# Reading a nanobody interface on the Moorella molybdopterin synthase sulfur carrier subunit

The binder in this study covers a mixed surface on its target: a greasy patch built from strand residues, edged by basic side chains and by a polar loop. The target is the molybdopterin synthase sulfur carrier subunit from Moorella, a small protein that carries sulfur for molybdenum cofactor synthesis. The binder is a nanobody. All the structures and binding outcomes described here were computed, and none was measured in an experiment.

Target sequence: MKIKVEVILDLAQVLGQREIEVEVPEESTLRTLVRYLTDRYGETLKKKLIRTDTCEPYPYFRFMVNGRDIVGLQGLDTPLVEGDTVLVIPPAAGG

Starting nanobody sequence: DVQLVESGGGLVQPGGSLRLSCAASESISSLYLSAWYRQGPGEQRELVAVILPDGEAYYADSVKGRFTISRDNAKNMVYLLMSNLRPEDTAVYYCNRGKNIPWGQGTQVTVSS

This is the structural model for those sequences.
Amino acid sequence: MKIKVEVILDLAQVLGQREIEVEVPEESTLRTLVRYLTDRYGETLKKKLIRTDTCEPYPYFRFMVNGRDIVGLQGLDTPLVEGDTVLVIPPAAGG
Amino acid sequence: DVQLVESGGGLVQPGGSLRLSCAASESISSLYLSAWYRQGPGEQRELVAVILPDGEAYYADSVKGRFTISRDNAKNMVYLLMSNLRPEDTAVYYCNRGKNIPWGQGTQVTVSS
């Protein structure tokens, strides 16, 4: 299934684009999508996004699924469906 | 269906200011982000500002320090204060309030010397 990923701030520079499409298996969660992103963009993205000790995104990154903060959903286990939009927001440092 | 109506655009000189407003026809849950996008001639719509449910705001690098997004949940309104406008800010500006809300007509901002 295809997921639209939007990024802002310095993440757009890391990805080289503001919007990308990522294909993930059916019934994937946000956690799976994050893994596919770090696999695609390598160590540069992984070092910025992923805590080494937990293998999960740093808590100062915000994830919005279809305009909703995942804190109010199922967190990284939030299920995705075809055509969902995920907005990834890094911390506002580096103006 | 919820409808979004953008307003407050116009013609302004470089260095000028405008305040855009976004009205929704129905109350929208405060659990959804609000955002401003813009679309210049022949370009795709791009995200310029977002305000999250907790009130924290984020901006594209091209507008950071010049634009301020805000919202008034009681009035069901979202605003974009634009300062120190430049010709490259010329675009149709659209608000967005979450999944499945159709885009509004937008409001034209034209910055010309």
């Amino acid at each position: 299934m295809k997921i639209k990923v939007e990024v802002i701030l310095d993440l757009a520079q890391v990805l080289g684009q503001r919007e990308i499409e990522v294909e993930v298996p059916e019934e994937s969660t946000l956690r799976t999508l994050v893994r596919y992103l770090t696999d695609r963009y390598g160590e540069t993205l992984k070092k910025k996004l992923i805590r080494t000790d937990t293998c999960e995104p740093y808590p100062y990154f915000r994830f919005m699924v279809n305009g909703r903060d995942i804190v109010g959903l199922q967190g990284l286990d939030t299920p995705l469906v075809e055509g969902d939009t995920v907005l990834v927001i890094p911390p506002a440092a580096g103006g | 269906d919820v409808q979004l109506v953008e307003s407050g655009g116009g013609l302004v000189q470089p260095g000028g200011s405008l305040r855009l407003s976004c009205a929704a026809s129905e109350s929208i849950s405060s659990l959804y982000l609000s955002a401003w996008y813009r679309q210049g001639p022949g370009e795709q719509r791009e995200l310029v500002a977002v305000i999250l449910p907790d009130g924290e705001a984020y901006y594209a690098d091209s507008v950071k320090g010049r634009f301020t997004i805000s919202r008034d949940n009681a009035k069901n309104m979202v605003y974009l204060l634009m300062s120190n406008l430049r010709p490259e800010d010329t675009a149709v500006y659209y608000c967005n309030r979450g999944k499945n809300i159709p885009w509004g007509q937008g409001t034209q901002v034209t910055v010309s010397s």

Residues are numbered sequentially along each chain, not by an antibody scheme.

On the target, M64, L87 and I89 form the apolar center, with I8, L9 and A92 nearby. R62, R18 and R68 supply positive charge, and N66, G67 and D69 belong to the polar loop.

In the starting model, binder L52 and Y58 (CDR2) covered I89, and L52 also reached M64 and R62. Binder D54 and E56 formed salt bridges with target R62. In CDR1, L31 and Y32 lay against R68, while L33 touched M64 and made a backbone hydrogen bond to G67. In CDR3, K99 paired with target D84. Framework residues Y37, E46 and L47 contacted E6, R18 and I8. This starting design was the first parent sequence.

## 1. Y32F and Y58W

The first candidate combined the edits Y32F in CDR1 and Y58W in CDR2, and it was a far poorer predicted binder than the parent sequence. Y32 had rested on target G67 and R68, and Y58 on I89 and A92. The candidate's binding pose was too uncertain to read new contacts from. Tryptophan is larger than tyrosine and may have suited the I89 and A92 surface less well, but Y32F could equally have contributed. Neither edit was kept.

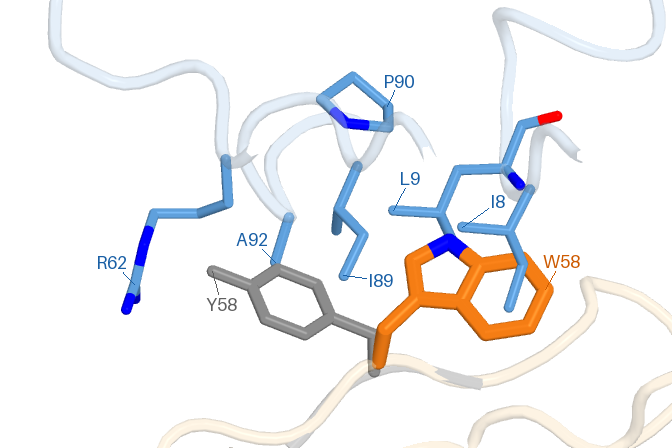
Y58W laid onto the earlier design's pose, with the old side chain in gray, the new one in orange, and target residues including I89, P90 and A92 in blue. Throughout, dashed lines are the polar contacts of just the one model drawn; the text follows the consensus of the predictions, so the two can differ.

## 2. L33P and Y58E

The edits L33P and Y58E were predicted to impair binding severely, so the parent sequence was unchanged. L33 had touched target M64 and held G67 through a backbone hydrogen bond; Y58 had covered I89 and A92. No trustworthy placement emerged for either new residue. A likely factor is the acidic glutamate replacing an aromatic ring beside apolar I89, though the pairing leaves the share of each edit unknown.

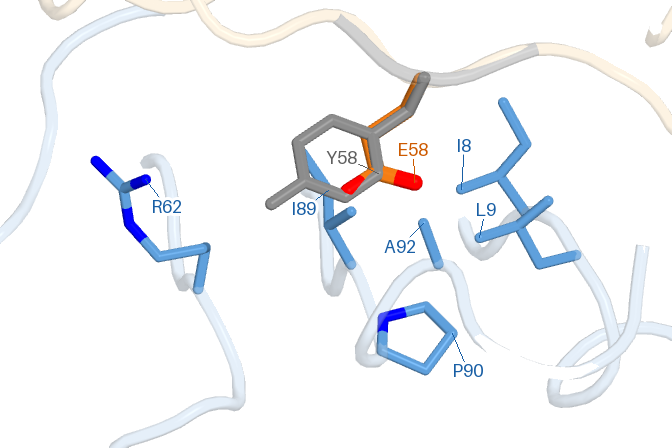
Y58E laid onto the earlier design's pose, near target residues I8, L9, R62, I89, P90 and A92.

## 3. L31D and L33S

With L31D and L33S together in CDR1, predicted binding was about level with that of the parent sequence, and the edits were not carried forward. D31 made only slight contact with target G67 and R68, where L31 had lain against R68. S33 kept the backbone hydrogen bond to G67 and added one from its side chain to the G67 backbone, but contact with M64 disappeared. Binder P53 also lost M64, while V50 gained L87. The small polar serine probably exchanged apolar contact for hydrogen bonding, with little net effect.

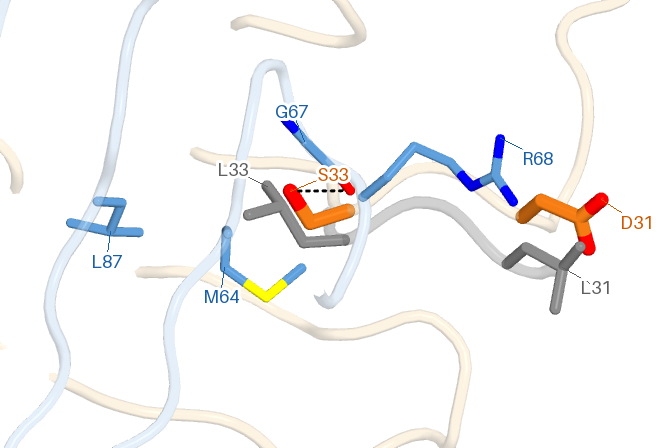
L31D and L33S beside target residues M64, G67, R68 and L87.

## 4. V50A and Y59M

This candidate carried V50A and Y59M, both in CDR2, and was inferior to the parent sequence by the computed score. In the parent sequence these were peripheral residues: V50 grazed target L87 and I89, and Y59 grazed I8 and L9. The new arrangement could not be modelled with confidence. Alanine's smaller side chain may have weakened the apolar edge, but the loss of the aromatic ring at 59 is just as plausible a cause. The parent sequence stayed as it was.

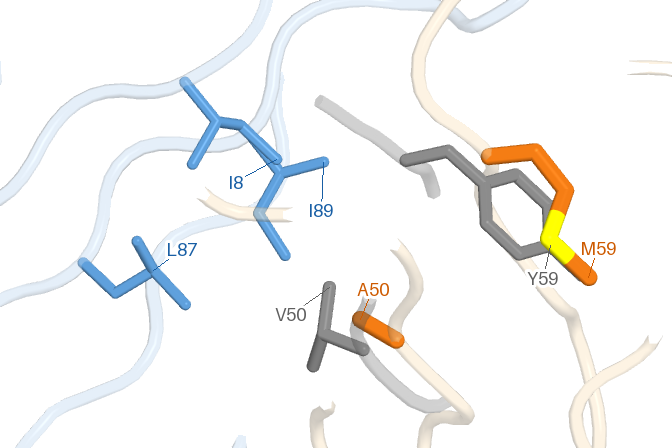
V50A and Y59M near target residues I8, L87 and I89.

## 5. P53N and Y58V

The edits P53N and Y58V left predicted binding essentially unchanged, and the parent sequence was retained. N53 gave up the contact with target M64 and only brushed R62 and D69. V58 still covered I89 and A92 and also reached I8. Elsewhere, L31 gained a backbone hydrogen bond to D69, L47 met L87, and V50 met I89, but Y32 lost G67 and L52 lost M64. These gains and losses may have roughly offset one another; valine, though smaller than tyrosine, did preserve an apolar surface.

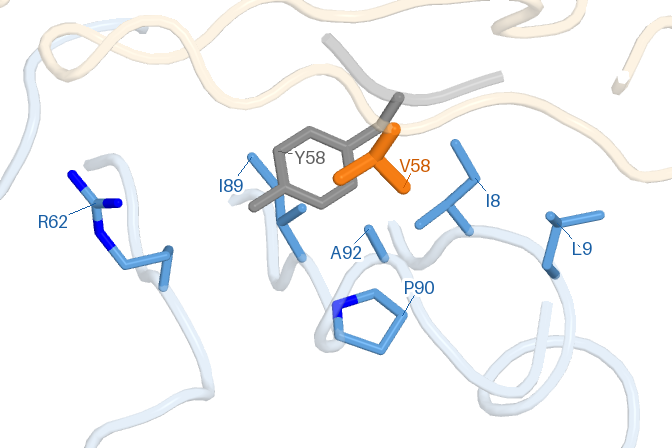
Y58V near target residues I8, L9, R62, I89, P90 and A92.

## 6. L31D and L33I

L31D appeared again, this time with L33I, and the pair was predicted to improve binding. Both edits were carried forward, making D31 and I33 part of the parent sequence. I33 preserved the contacts of L33 with target M64 and G67, including the backbone hydrogen bond. D31 again touched G67 and R68 only lightly, and P53 lost M64. Trial 3 had the same D31 but S33, so the comparison favors isoleucine over serine at 33, probably because its apolar side chain keeps M64 covered. Whether isoleucine also beats the original leucine was not isolated.

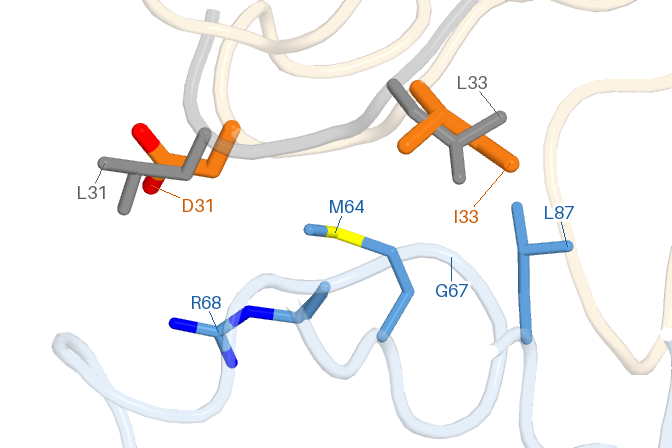
L31D and L33I beside target residues M64, G67, R68 and L87.

## 7. D31Y and R97L

Replacing the newly adopted D31 with tyrosine, alongside R97L in CDR3, made predicted binding far weaker. D31 had lightly touched target G67 and R68, and R97 had done the same at N66 and G67. The model offered no dependable pose for the candidate. D31Y removed a negative charge near basic R68, which may have hurt, but R97L removed a charge as well and the two effects cannot be separated. The parent sequence kept D31 and R97.

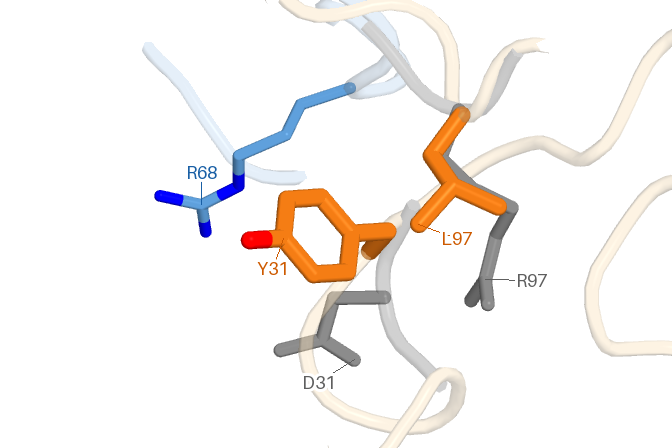
D31Y and R97L laid onto the earlier design's pose, with target residue R68.

## 8. Y58I and K99H

The combination of Y58I and K99H was a far poorer predicted binder, and neither edit was retained. Y58 had covered target I89, while K99 had contacted N66 and D84 and formed a salt bridge with D84. Contacts in the candidate could not be assigned reliably. Histidine is usually less positively charged than lysine near neutral pH, so a weaker attraction to D84 is one possible reason; the exchange at 58 may also have mattered.

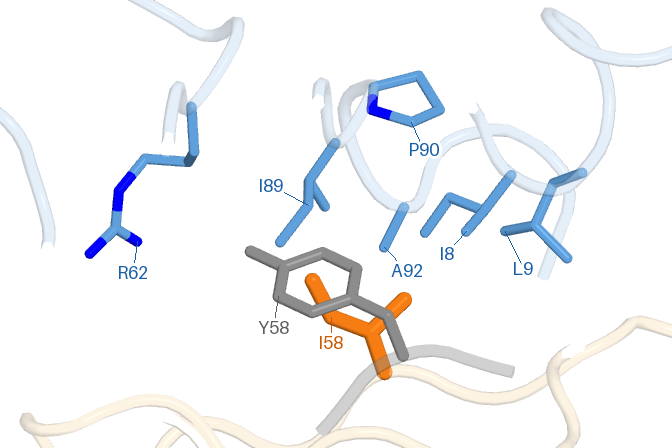
Y58I near target residues I8, L9, R62, I89, P90 and A92.

## 9. I33D and R97L

The candidate with I33D and R97L fell far below the parent sequence in predicted binding. I33 had covered target M64 and G67 and held the G67 backbone; R97 had made only marginal contact with N66 and G67. The resulting pose was poorly defined. A charged aspartate is a doubtful replacement for an apolar residue facing M64, but R97L had also been present in the similarly poor seventh candidate, so its contribution remains open. I33 and R97 stayed.

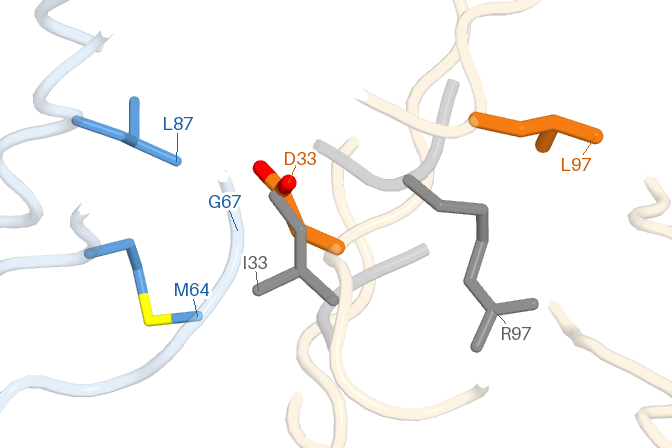
I33D and R97L near target residues M64, G67 and L87.

## 10. I33S and K99T

I33S with K99T was predicted to impair binding severely, leaving the parent sequence intact. The parent contacts at stake were those of I33 with target M64 and G67, and the K99 salt bridge with D84. No firm interface could be read from the candidate. Trial 3 had combined the same D31 and S33 with an intact K99 and had matched the starting design. That makes the loss of lysine's positive charge opposite D84 a reasonable suspect here, though not an isolated cause.

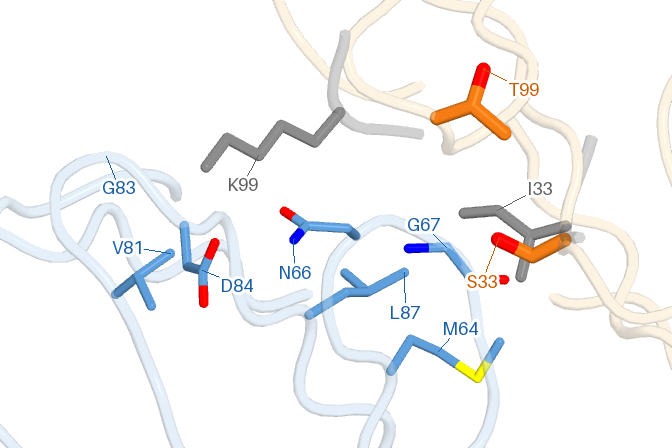
I33S and K99T near target residues M64, N66, G67, D84 and L87.

## 11. L52N and Y58S

When L52N and Y58S were introduced together, predicted binding became far weaker. L52 had spanned target R62, M64 and I89, and Y58 had covered I89. The model gave no clear position for either replacement. Both edits put smaller, polar side chains where larger ones had met an apolar surface, which plausibly explains the drop as a joint effect. The parent sequence kept L52 and Y58.

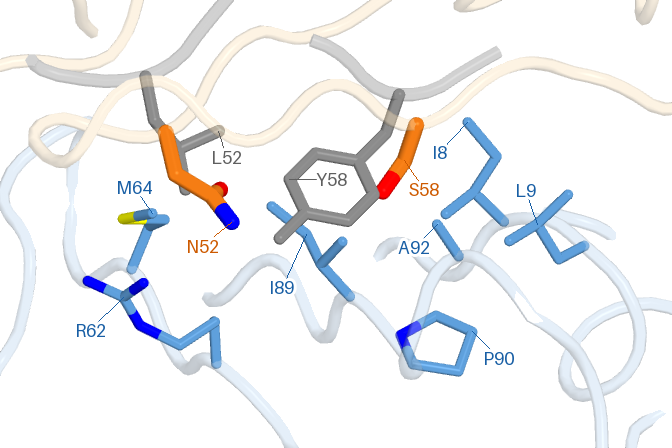
L52N and Y58S near target residues R62, M64, I89, P90 and A92.

## 12. A57I and Y59F

A57I and Y59F, two further CDR2 edits, gave a better predicted binder, and both entered the parent sequence. Neither A57 nor I57 held a lasting contact with the target. F59 made the same marginal contact with target L9 as Y59 had. The direct contacts therefore do not explain the improvement, and the pair does not show which edit was responsible.

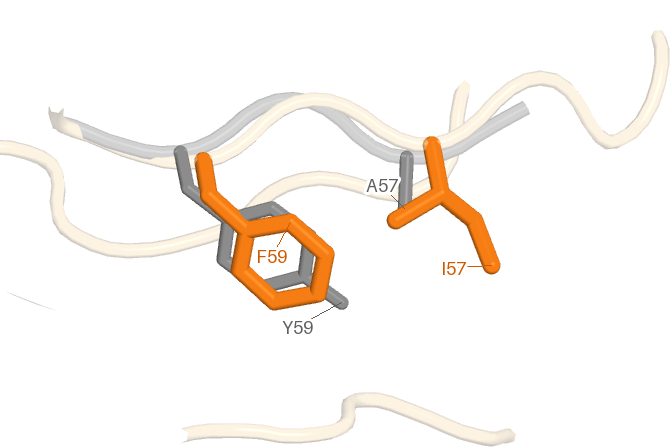
A57I and Y59F in CDR2, with no target residue close enough to be drawn.

## 13. I33L and L52M

The edits I33L and L52M produced a candidate inferior by the computed score, so I33 and L52 remained. L33 still met target M64 and G67 and kept the backbone hydrogen bond, and M52 still touched R62, M64 and I89. The model even gained a salt bridge from binder D31 to target R68 and a contact from P53 to M64. The contact list does not account for the decline; it shows that extra contacts need not bring a better prediction.

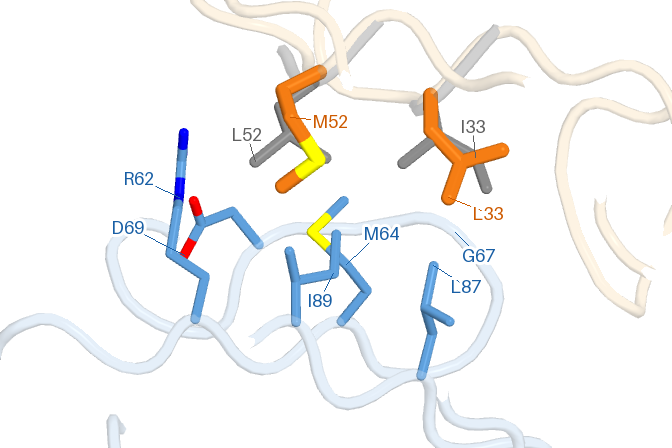
I33L and L52M near target residues R62, M64, G67, L87 and I89.

## 14. D54T and Y58L

D54T and Y58L together made for a far poorer predicted binder, and the parent sequence was unaltered. D54 had formed a salt bridge with target R62, and Y58 had covered I89 and A92. The candidate's pose was not reliable enough to interpret. Threonine is uncharged and cannot replace the salt bridge, a likely part of the loss, although Y58L may have added to it.

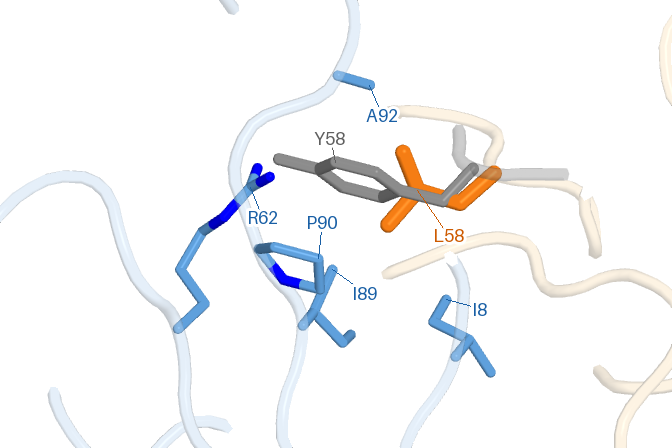
Y58L near target residues I8, R62, I89, P90 and A92.

## 15. Y32F and P53I

Y32F returned, now paired with P53I, and predicted binding was again far weaker than that of the parent sequence. Y32 had lain on target G67 and R68; P53 had only skimmed M64, G67 and D69. The model did not converge on a convincing interface. Phenylalanine retains the ring but loses tyrosine's polar hydroxyl, which may matter beside this polar loop. P53I remains an alternative cause, and neither edit was adopted.

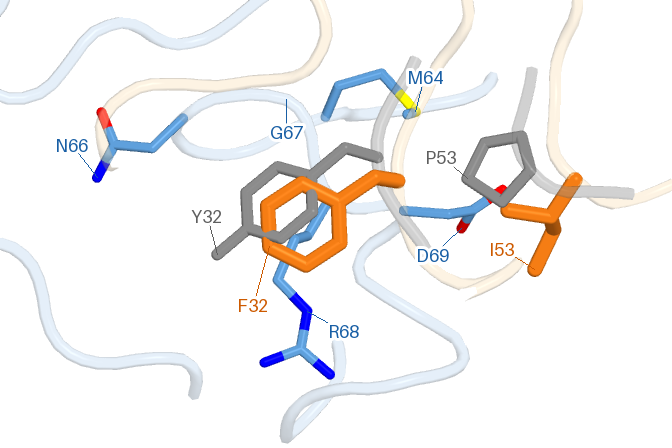
Y32F and P53I near target residues M64, N66, G67, R68 and D69.

## 16. L52Y and Y58F

The candidate bearing L52Y and Y58F was far inferior by the computed score, and both edits were dropped. L52 had contacted target R62, M64 and I89, while Y58 had covered I89 and A92. Where the new side chains would sit remained unclear. Tyrosine is bulkier than leucine and may have fitted this patch poorly, but the loss of the hydroxyl at 58 could also have contributed.

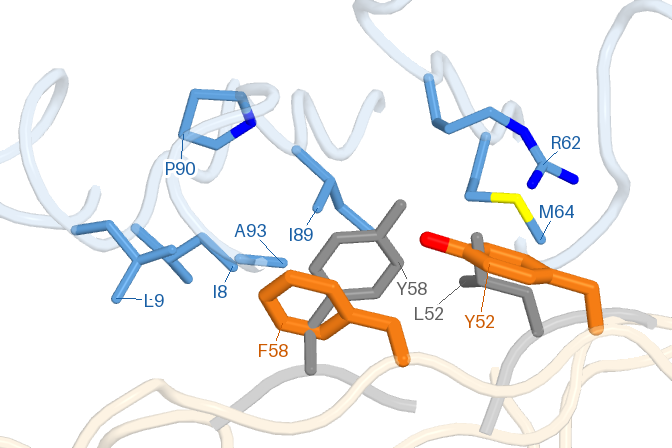
L52Y and Y58F near target residues R62, M64, I89, P90 and A93.

## 17. E56D and N100G

E56D in CDR2 and N100G in CDR3 were together predicted to improve binding, and both were taken into the parent sequence. D56 preserved the salt bridge with target R62, as expected for an exchange that keeps the negative charge. Residue 100 had no lasting target contact before or after its edit. The contacts show why E56D could be tolerated, but not why the pair scored higher.

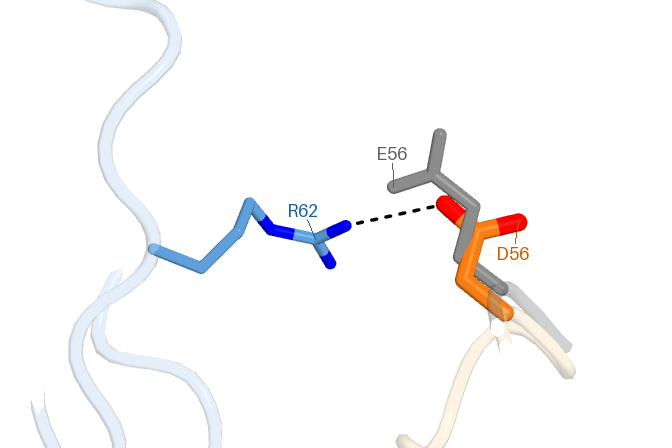
E56D beside target residue R62.

## The final design

The best design overall was the parent sequence after trial 17, with L31D, L33I, E56D, A57I, Y59F and N100G relative to the start. It was a far better predicted binder than the starting design, with moderate confidence in its modelled interface.

Final nanobody sequence: DVQLVESGGGLVQPGGSLRLSCAASESISSDYISAWYRQGPGEQRELVAVILPDGDIYFADSVKGRFTISRDNAKNMVYLLMSNLRPEDTAVYYCNRGKGIPWGQGTQVTVSS

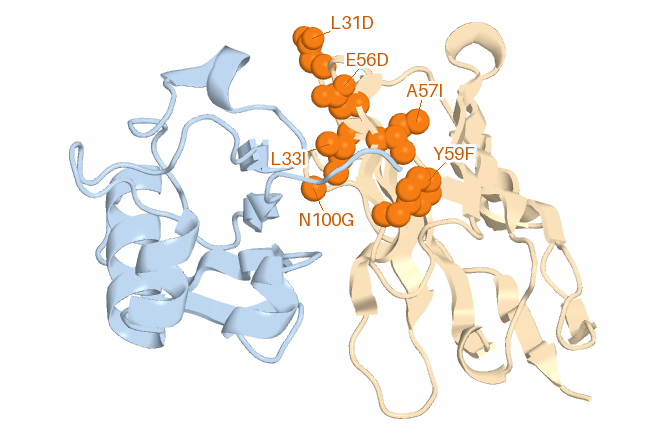
The whole final complex, with the target in pale blue, the binder in pale orange, and side chains that differ from the start shown as orange spheres.

## What this target wants from a binder

The predictions favor an apolar center flanked by matched charges. At binder position 52, leucine covered target R62, M64 and I89; asparagine, methionine and tyrosine all appeared in weaker candidates, though always beside another edit. At 33, isoleucine suited M64 and G67, and it was favored over serine when D31 was present in both designs. Proline and aspartate there accompanied large predicted losses.

Tyrosine is the safest choice at 58, against I89 and A92. Tryptophan, glutamate, isoleucine, serine, leucine and phenylalanine all came with large losses, while valine, paired with P53N, held level. Every one of these tests included a second edit, so the preference is consistent but not proven. Y32 also merits keeping beside G67 and R68, since both candidates with Y32F did poorly.

Acidic residues at 54 and 56 suit target R62, and aspartate worked at 56. Aspartate at 31, near R68, belonged to the improved designs. A positive charge at 99 is favored near N66 and D84, although the final model shows K99 making a backbone hydrogen bond to N66 and no longer lists the D84 salt bridge. R97 is best left alone until R97L is tested by itself.

Y37, E46 and L47 contact E6, R18 and the I8 and L87 surface, but were never varied, so their importance is inferred from contacts alone. The gains accompanying edits at 57, 59 and 100 are a reminder that useful changes can lie outside the direct interface. The main things to avoid are polar replacements across the apolar center, loss of the charges facing R62 and D84, and the assumption that a longer contact list means stronger predicted binding.